# Comparing nanobody variants against a DUF6894 protein

The target is a DUF6894 domain-containing protein from Hyphomicrobiales. The site spans a helix face and the neighbouring strands and loops, mixing hydrophobic side chains with many acidic ones and a few arginines.

Target sequence: MRYFFHIRDGEDLILDQEGSDCASLAAAIEEAKADARELMAERLRSGRELDGQSFEIVDDAGLLAAVVRFKDALPL

Starting nanobody: DVQLVESGGGLVQPGGSLRLSCAASGFTFSFYVWGWFRQAPGKEREFIGTILPGGGRAWYAVSEKGRFTISRDNSKNTLYLQMNSLRPEDTAVYYCARFSGVLDLGEDAYWGQGTLVTVSS

This is the structural model for those sequences.
């Protein structure tokens, strides 16, 4: 199933236009976590705080399937 | 030091296409989120979109609605913006920039002189 990984930052929504084909919603969530880690690593290299962003994972019908906060991608 | 040179702008008819390039110099290109913004005369800067350091995913402002595509070639330290279905409202100076995360410009404010795109009505 194709999922879209939009980024929510407060009132701002930034669109993933291409999406990814995923075997399941669980696989989409893991993909979102990997992308979040890449973005957070860049933020750390830039000396910036990690804050406030999340993925809104949407299916190809436009329905919200999951929300993944960037901070929740860290293994804790 | 990062140096950025945008190119590929010019005069284009409505409905046309342009591909913009941004050549970066520096060994840190692949470590960062890069993206594009534009500024029309008398208007505030307008975010266009950003792309992951590895290039695996890009994000776009809602207003672009699938007309623009960002890509990068880390082996050439080059960022691209493919613009299709251009309209007179797209007339602006286009800048590439280092971003921090997906929306914020980097603290060092690395962007070039820009490249002018004019869409004639």
């Amino acid at each position: 199933m194709r999922y879209f990984f939009h980024i929510r930052d407060g009132e701002d929504l930034i669109l993933d236009q291409e999406g990814s084909d995923c075997a399941s919603l669980a696989a989409a969530i893991e993909e979102a976590k990997a992308d979040a880690r890449e973005l957070m690593a860049e933020r750390l290299r830039s000396g910036r705080e990690l804050d406030g962003q999340s993925f809104e994972i949407v299916d190809d019908a436009g329905l919200l399937a999951a929300v993944v906060r960037f901070k929740d991608a860290l293994p804790l | 030091d990062v140096q950025l040179v945008e190119s590929g702008g010019g005069l284009v008819q409505p409905g046309g296409s342009l591909r913009l390039s941004c050549a970066a110099s520096g060994f840190t290109f692949s470590f960062y989120v890069w993206g594009w913004f534009r500024q029309a005369p008398g208007k505030e800067r307008e975010f266009i979109g950003t792309i992951l350091p590895g290039g695996g995913r890009a994000w776009y402002a809602v207003s672009e609605k699938g007309r623009f595509t960002i890509s990068r070639d880390n082996s050439k330290n080059t960022l691209y913006l493919q613009m299709n279905s251009l309209r007179p409202e797209d007339t602006a100076v286009y800048y590439c920039a280092r971003f921090s995360g997906v929306l914020d410009l980097g603290e060092d404010a690395y962007w070039g002189q820009g490249t002018l795109v004019t869409v004639s009505s």

The structures here are computed, and so is every verdict on whether a mutation helps, hurts or leaves binding alone; nothing was measured. Numbering runs sequentially along each chain, without an antibody scheme. Each variant is built on the baseline, meaning the best design so far.

## 1. L52N/W59D

Of the starting design and the L52N/W59D variant, the start is by far the better predicted binder. In the binder's CDR2, Leu52 rests against target Glu38 and Leu39. Binder Trp59 hydrogen-bonds to the target's Phe5 backbone and nestles among its Ile7, Ile14, Leu15, Asp16, Leu39 and Phe55. The variant cannot be placed reliably, plausibly because a small, charged aspartate suits that largely hydrophobic patch poorly.

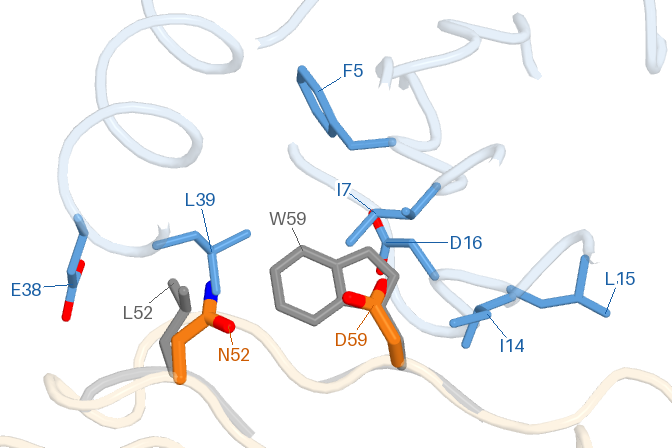
W59D and L52N overlaid on the earlier pose, with old side chains gray, new ones orange, and target residues, including Phe5, Ile14 and Leu39, blue. Throughout, dashed lines are the polar contacts of just the one model drawn; a bond that most other predictions lack is treated as absent in the text.

## 2. R57L/V102M

Put simply, R57L/V102M is predicted to make this binder stick far less tightly. Binder Arg57 forms salt bridges with target Asp16, Glu31 and Asp35, while binder Val102, in CDR3, touches target Ile7, Ile14 and Leu39. No dependable binding mode emerges. Leucine cannot pair with the acidic cluster, a likely cause, though the longer methionine may contribute.

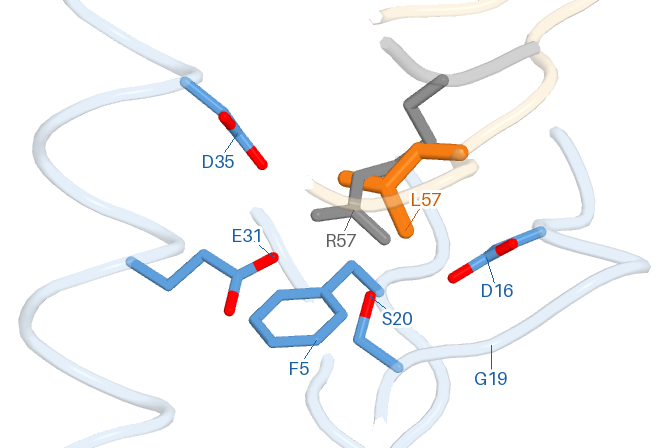
R57L beside target Asp16, Glu31 and Asp35.

## 3. G54S/A58R

With G54S/A58R, computed binding comes out stronger than for the baseline. Binder Ser54 keeps glycine's backbone hydrogen bond to target Glu38 and adds one through its hydroxyl. Binder Ala58 only grazes the target, whereas Arg58 reaches target Glu18. Both mutations seem suited to an acidic surface, though their effects cannot be separated. Both carry forward into the new baseline.

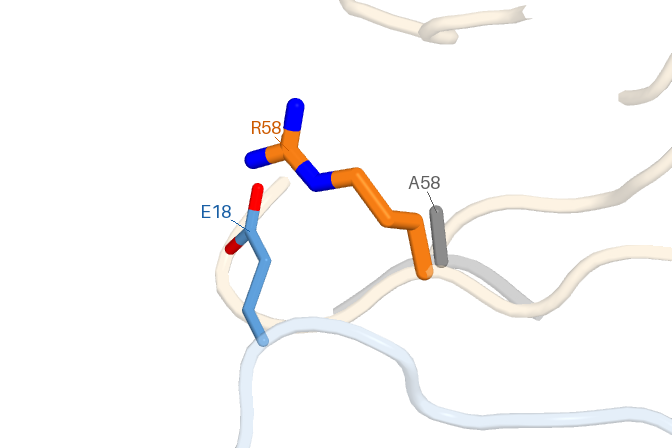
A58R beside target Glu18.

## 4. D104Y/G106R

The D104Y/G106R variant is expected to keep roughly the baseline's affinity. Tyrosine at binder position 104 gives up aspartate's salt bridge to target Arg43, which binder Glu107 takes over. Binder Arg106 pairs with target Asp9, where glycine had no lasting contact. Gains and losses may cancel, and the baseline stays.

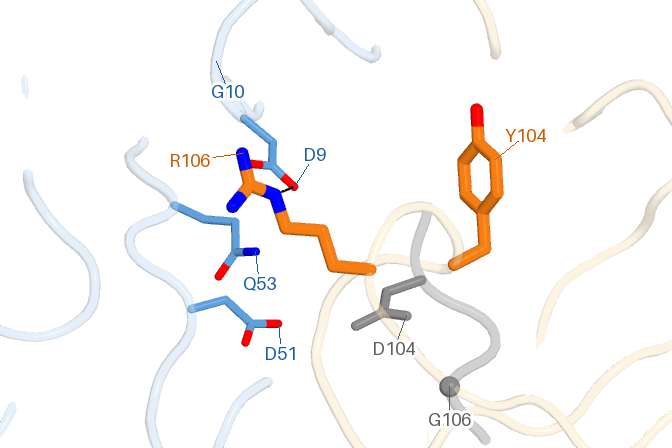
G106R and D104Y near target Asp9, Asp51 and Gln53, with the old binder overlaid on the new pose.

## 5. F31H/R57N

Between F31H/R57N and the baseline, the prediction heavily favors the baseline. Binder Phe31 only brushes target Arg45, so suspicion falls on binder position 57, where a short, neutral asparagine cannot reproduce the salt bridges. The variant has no trustworthy pose to check this against.

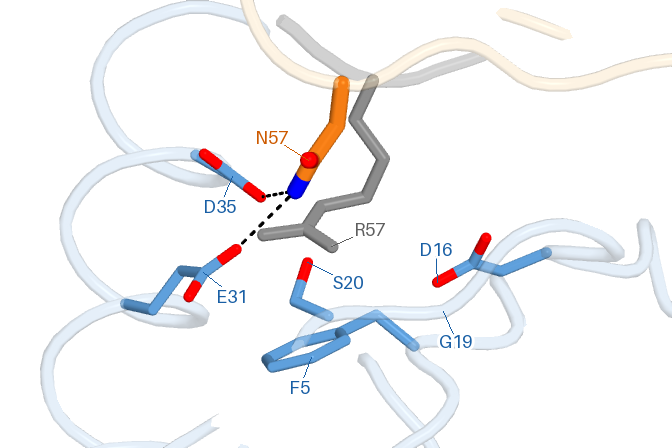
R57N with target Asp16, Ser20, Glu31 and Asp35.

## 6. L52Y/R58I

In short, L52Y/R58I greatly loosens the binder's modelled grip. Binder Leu52 fits against target Asp35, Glu38 and Leu39, where tyrosine may be too bulky. Isoleucine at binder position 58 removes a positive charge beside target Glu18. With the variant's placement uncertain, either could be responsible.

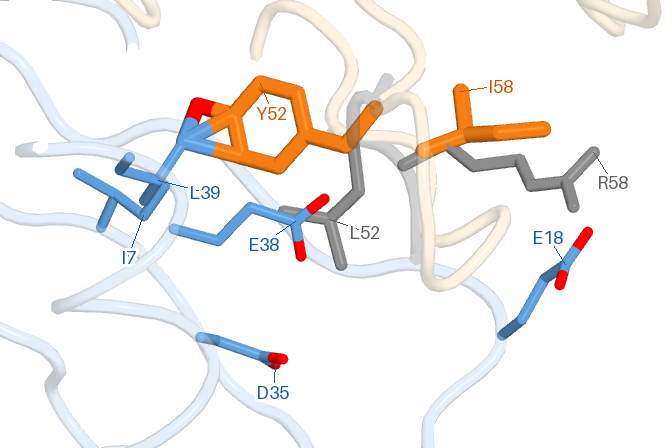
L52Y and R58I with target Glu18, Asp35, Glu38 and Leu39.

## 7. V33E/R58H

With V33E/R58H, predicted binding is far weaker than for the baseline. Binder Val33 leans on target Leu39, which Glu33 hardly reaches, while binder His58 still contacts target Glu18 and hydrogen-bonds to it. Adding an acid and removing an arginine probably makes a poorer charge match to this acidic site.

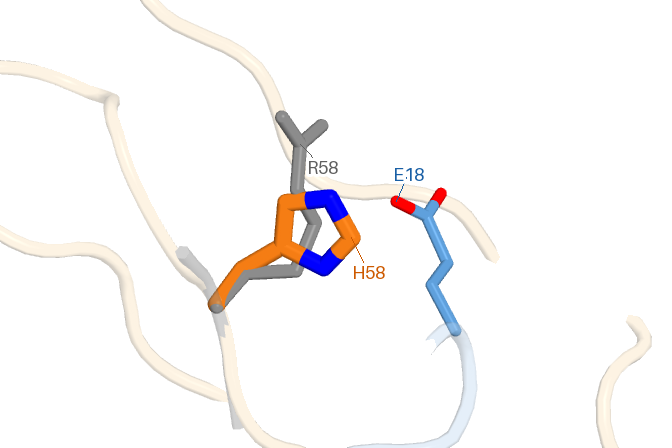
R58H next to target Glu18.

## 8. R57T/D108E

The R57T/D108E variant is predicted to lose a great deal of affinity, and its pose is unresolved. Binder Asp108 pairs with target Arg48, and glutamate at least preserves that charge. Threonine has neither the charge nor the reach of binder Arg57, making it the likelier problem.

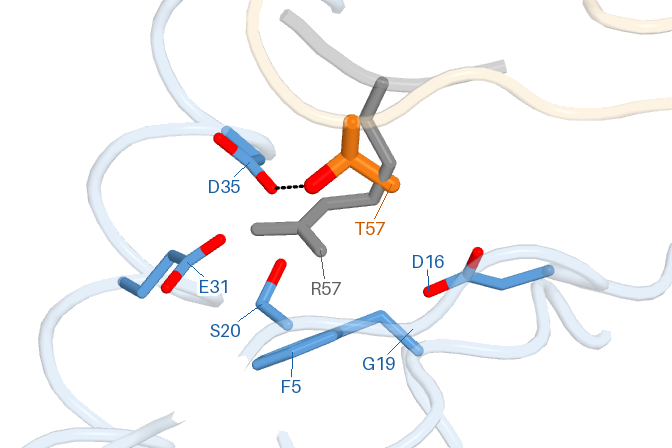
R57T among target Phe5, Asp16, Glu31 and Asp35.

## 9. T50I/R57K

Of the baseline and T50I/R57K, the better modelled binder is the baseline. Binder position 50 makes only glancing contact as either residue. Binder Lys57 retains the bridges to target Glu31 and Asp35, but loses the target's Asp16, Ser20 and Phe5. Charge alone seems to do only part of the job of arginine's broad, flat guanidinium group.

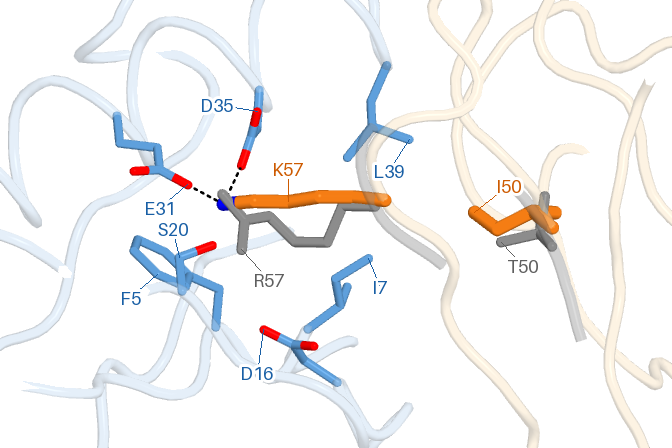
R57K and T50I with target Asp16, Glu31, Asp35 and Leu39.

## 10. F31T/W34M

Put simply, F31T/W34M is expected to make this binder stick more tightly. In the binder's CDR1, position 31 stays peripheral, and neither Trp34 nor Met34 holds a target contact. Neighbouring binder Tyr32 gains a hydrogen bond to target Glu42, while some CDR3 contacts disappear. The loop may settle differently, but direct contacts do not explain the gain. Both mutations join the baseline.

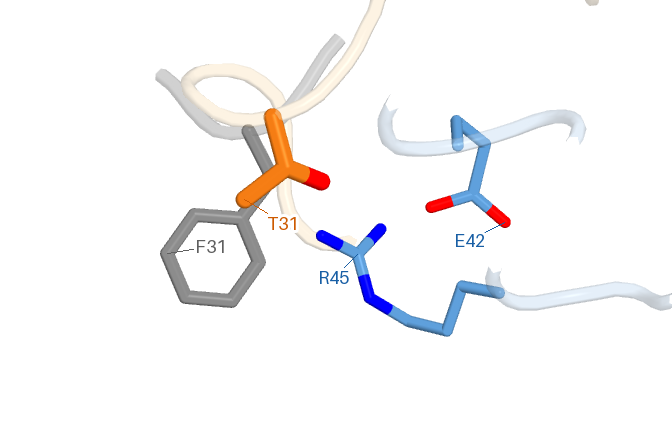
F31T near target Glu42 and Arg45.

## 11. S54Y/D108V

With S54Y/D108V, computed binding comes out much weaker than for the new baseline. Binder Tyr54 lies against target Glu38 without serine's hydrogen bonds, and binder Val108 loses aspartate's salt bridge to target Arg48. The bond from binder Tyr32 to target Glu42 also goes. These polar losses probably add up.

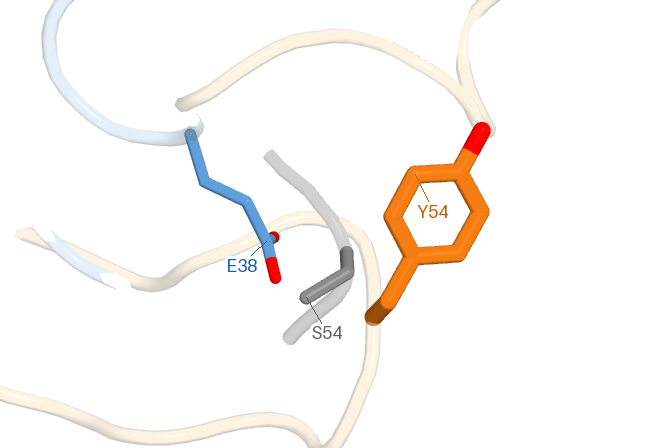
S54Y beside target Glu38.

## 12. T31S/V33A

The T31S/V33A variant is predicted to roughly match the baseline's affinity. Binder position 31 remains marginal, and binder Ala33 gives up most of valine's contact with target Leu39. Binder Asp104 regains its bridge to target Arg43, which may compensate. Neither mutation is kept.

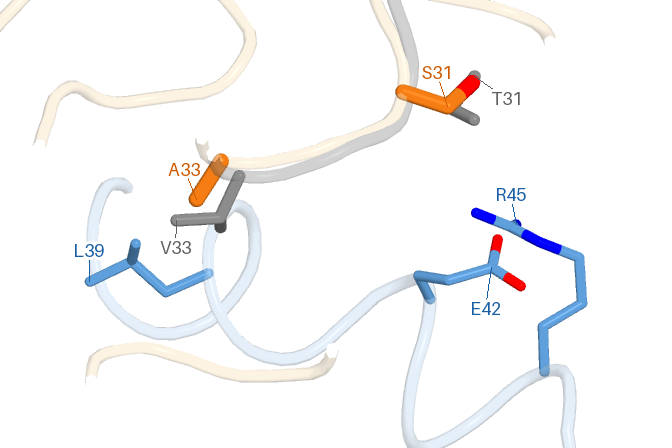
T31S and V33A with target Leu39, Glu42 and Arg45.

## 13. T31S/R57E

Set T31S/R57E against the baseline, and the baseline is the far better predicted binder. No reliable complex emerges. Since T31S is tolerated in the previous variant, the likely cause is binder Glu57, which would face target Asp16, Glu31 and Asp35 with a repelling charge.

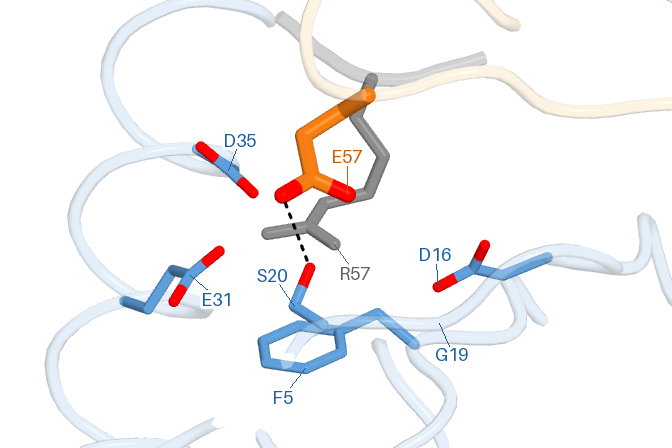
R57E with target Asp16, Glu31 and Asp35.

## 14. T31N/L52N

In short, T31N/L52N leaves the modelled grip about as before, and the baseline stays. Binder Asn31 remains at the rim. Binder Asn52 trades leucine's contact with target Leu39 for a hydrogen bond to target Glu38, apparently an even exchange. That points to W59D as the main trouble in variant 1.

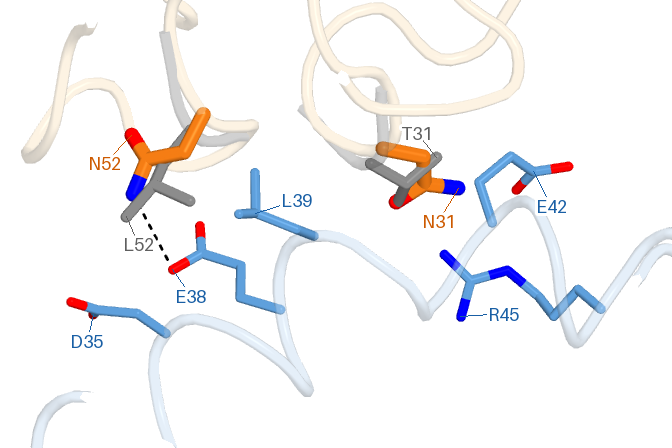
L52N and T31N with target Glu38, Leu39, Glu42 and Arg45.

## 15. T31I/R58Y

With T31I/R58Y, predicted binding falls far below the baseline. Binder Tyr58 touches target Glu18 but cannot keep arginine's salt bridge. Binder Ile31, like threonine, scarcely meets the target, yet binder Tyr32 loses its hydrogen bond to target Glu42. Either loss could matter.

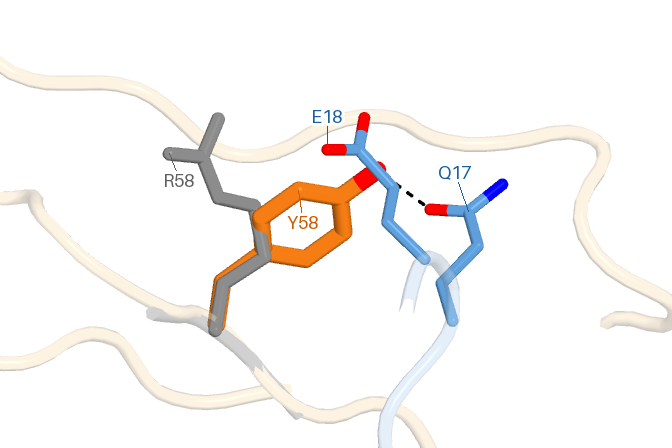
R58Y beside target Gln17 and Glu18.

## 16. L52D/V102I

The L52D/V102I variant is expected to lose affinity. Binder Asp52 replaces leucine's packing with a negative charge close to target Glu38. Binder Ile102 keeps valine's contact with target Leu39 and swaps target Phe70 for Ile7. Because the similarly sized asparagine is tolerated at position 52, repulsion is a reasonable explanation.

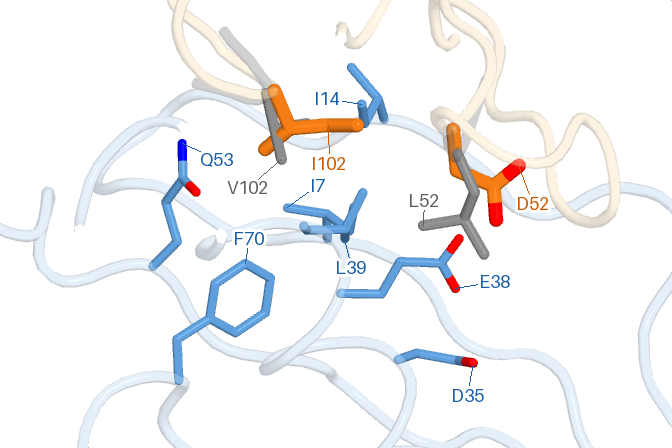
V102I and L52D with target Ile7, Glu38, Leu39 and Phe70.

## 17. L52N/S100E

Of L52N/S100E and the baseline, neither is clearly the better predicted binder. Binder Asn52 again hydrogen-bonds to target Glu38, and binder Glu100 turns serine's hydrogen bond with target Arg48 into a salt bridge. Binder Arg57 loses its bond to target Ser20, perhaps offsetting any gain. The baseline stands.

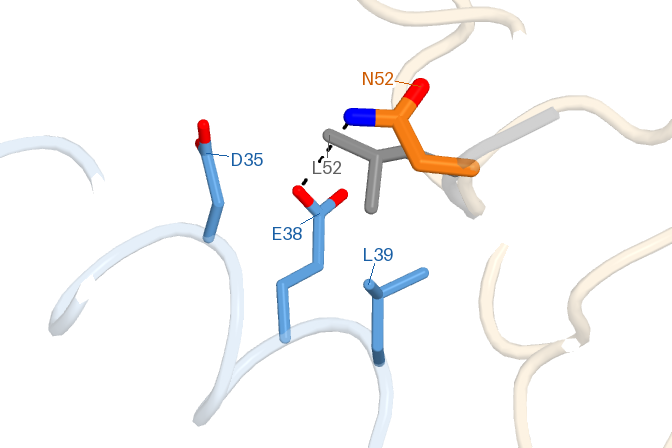
L52N near target Asp35, Glu38 and Leu39.

## 18. W59V/V102F

Put simply, W59V/V102F is predicted to make the binder hold on far less tightly, with no credible pose. Valine at binder position 59 is hydrophobic but lacks tryptophan's broad ring and side-chain hydrogen-bond donor. Binder Phe102 may also crowd target Leu39 and Phe70, where valine fits.

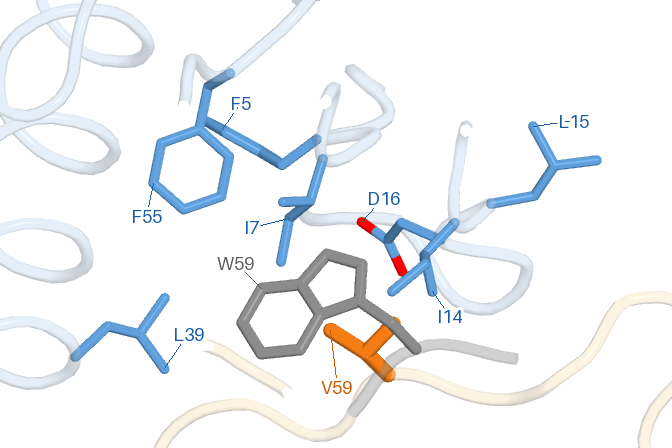
W59V with target Phe5, Ile7, Ile14, Leu39 and Phe55.

## What this target wants

The best design is variant 10, carrying F31T/W34M/G54S/A58R, and it is predicted to bind far better than the start.

Final sequence: DVQLVESGGGLVQPGGSLRLSCAASGFTFSTYVMGWFRQAPGKEREFIGTILPSGGRRWYAVSEKGRFTISRDNSKNTLYLQMNSLRPEDTAVYYCARFSGVLDLGEDAYWGQGTLVTVSS

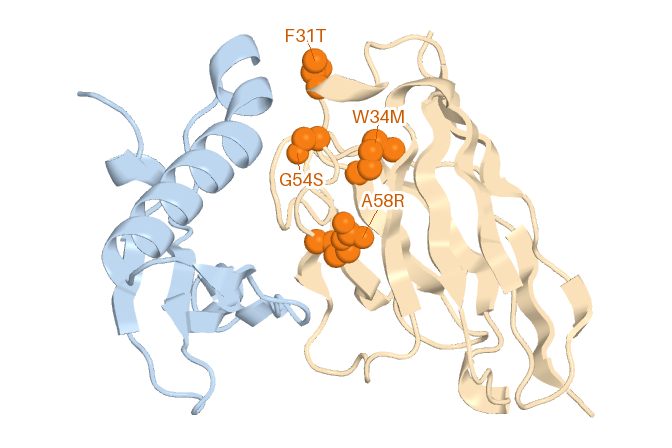
The final complex, with the target pale blue, the binder pale orange and side chains that differ from the start as orange spheres.

The predictions favor an interface centred on the binder's CDR2: arginine at 57 for the target's Asp16, Glu31 and Asp35, and tryptophan at 59 for its hydrophobic patch. They also favor arginine at binder position 58 for target Glu18, and a small hydrogen-bond donor at 54 for target Glu38. Around these, binder Tyr32 meets target Glu42, binder Val102 covers target Leu39, and binder Asp108 pairs with target Arg48.

Binder position 52 accepts leucine or asparagine, 31 takes small polar residues, and 33 takes valine or alanine. Since the mutations come in pairs, these individual preferences are inferences. On the binder, the predictions argue against acids at 33, 52, 57 or 59, bulky aromatics at 52, 54 or 102, and every tested replacement of Arg57, Arg58 or Trp59.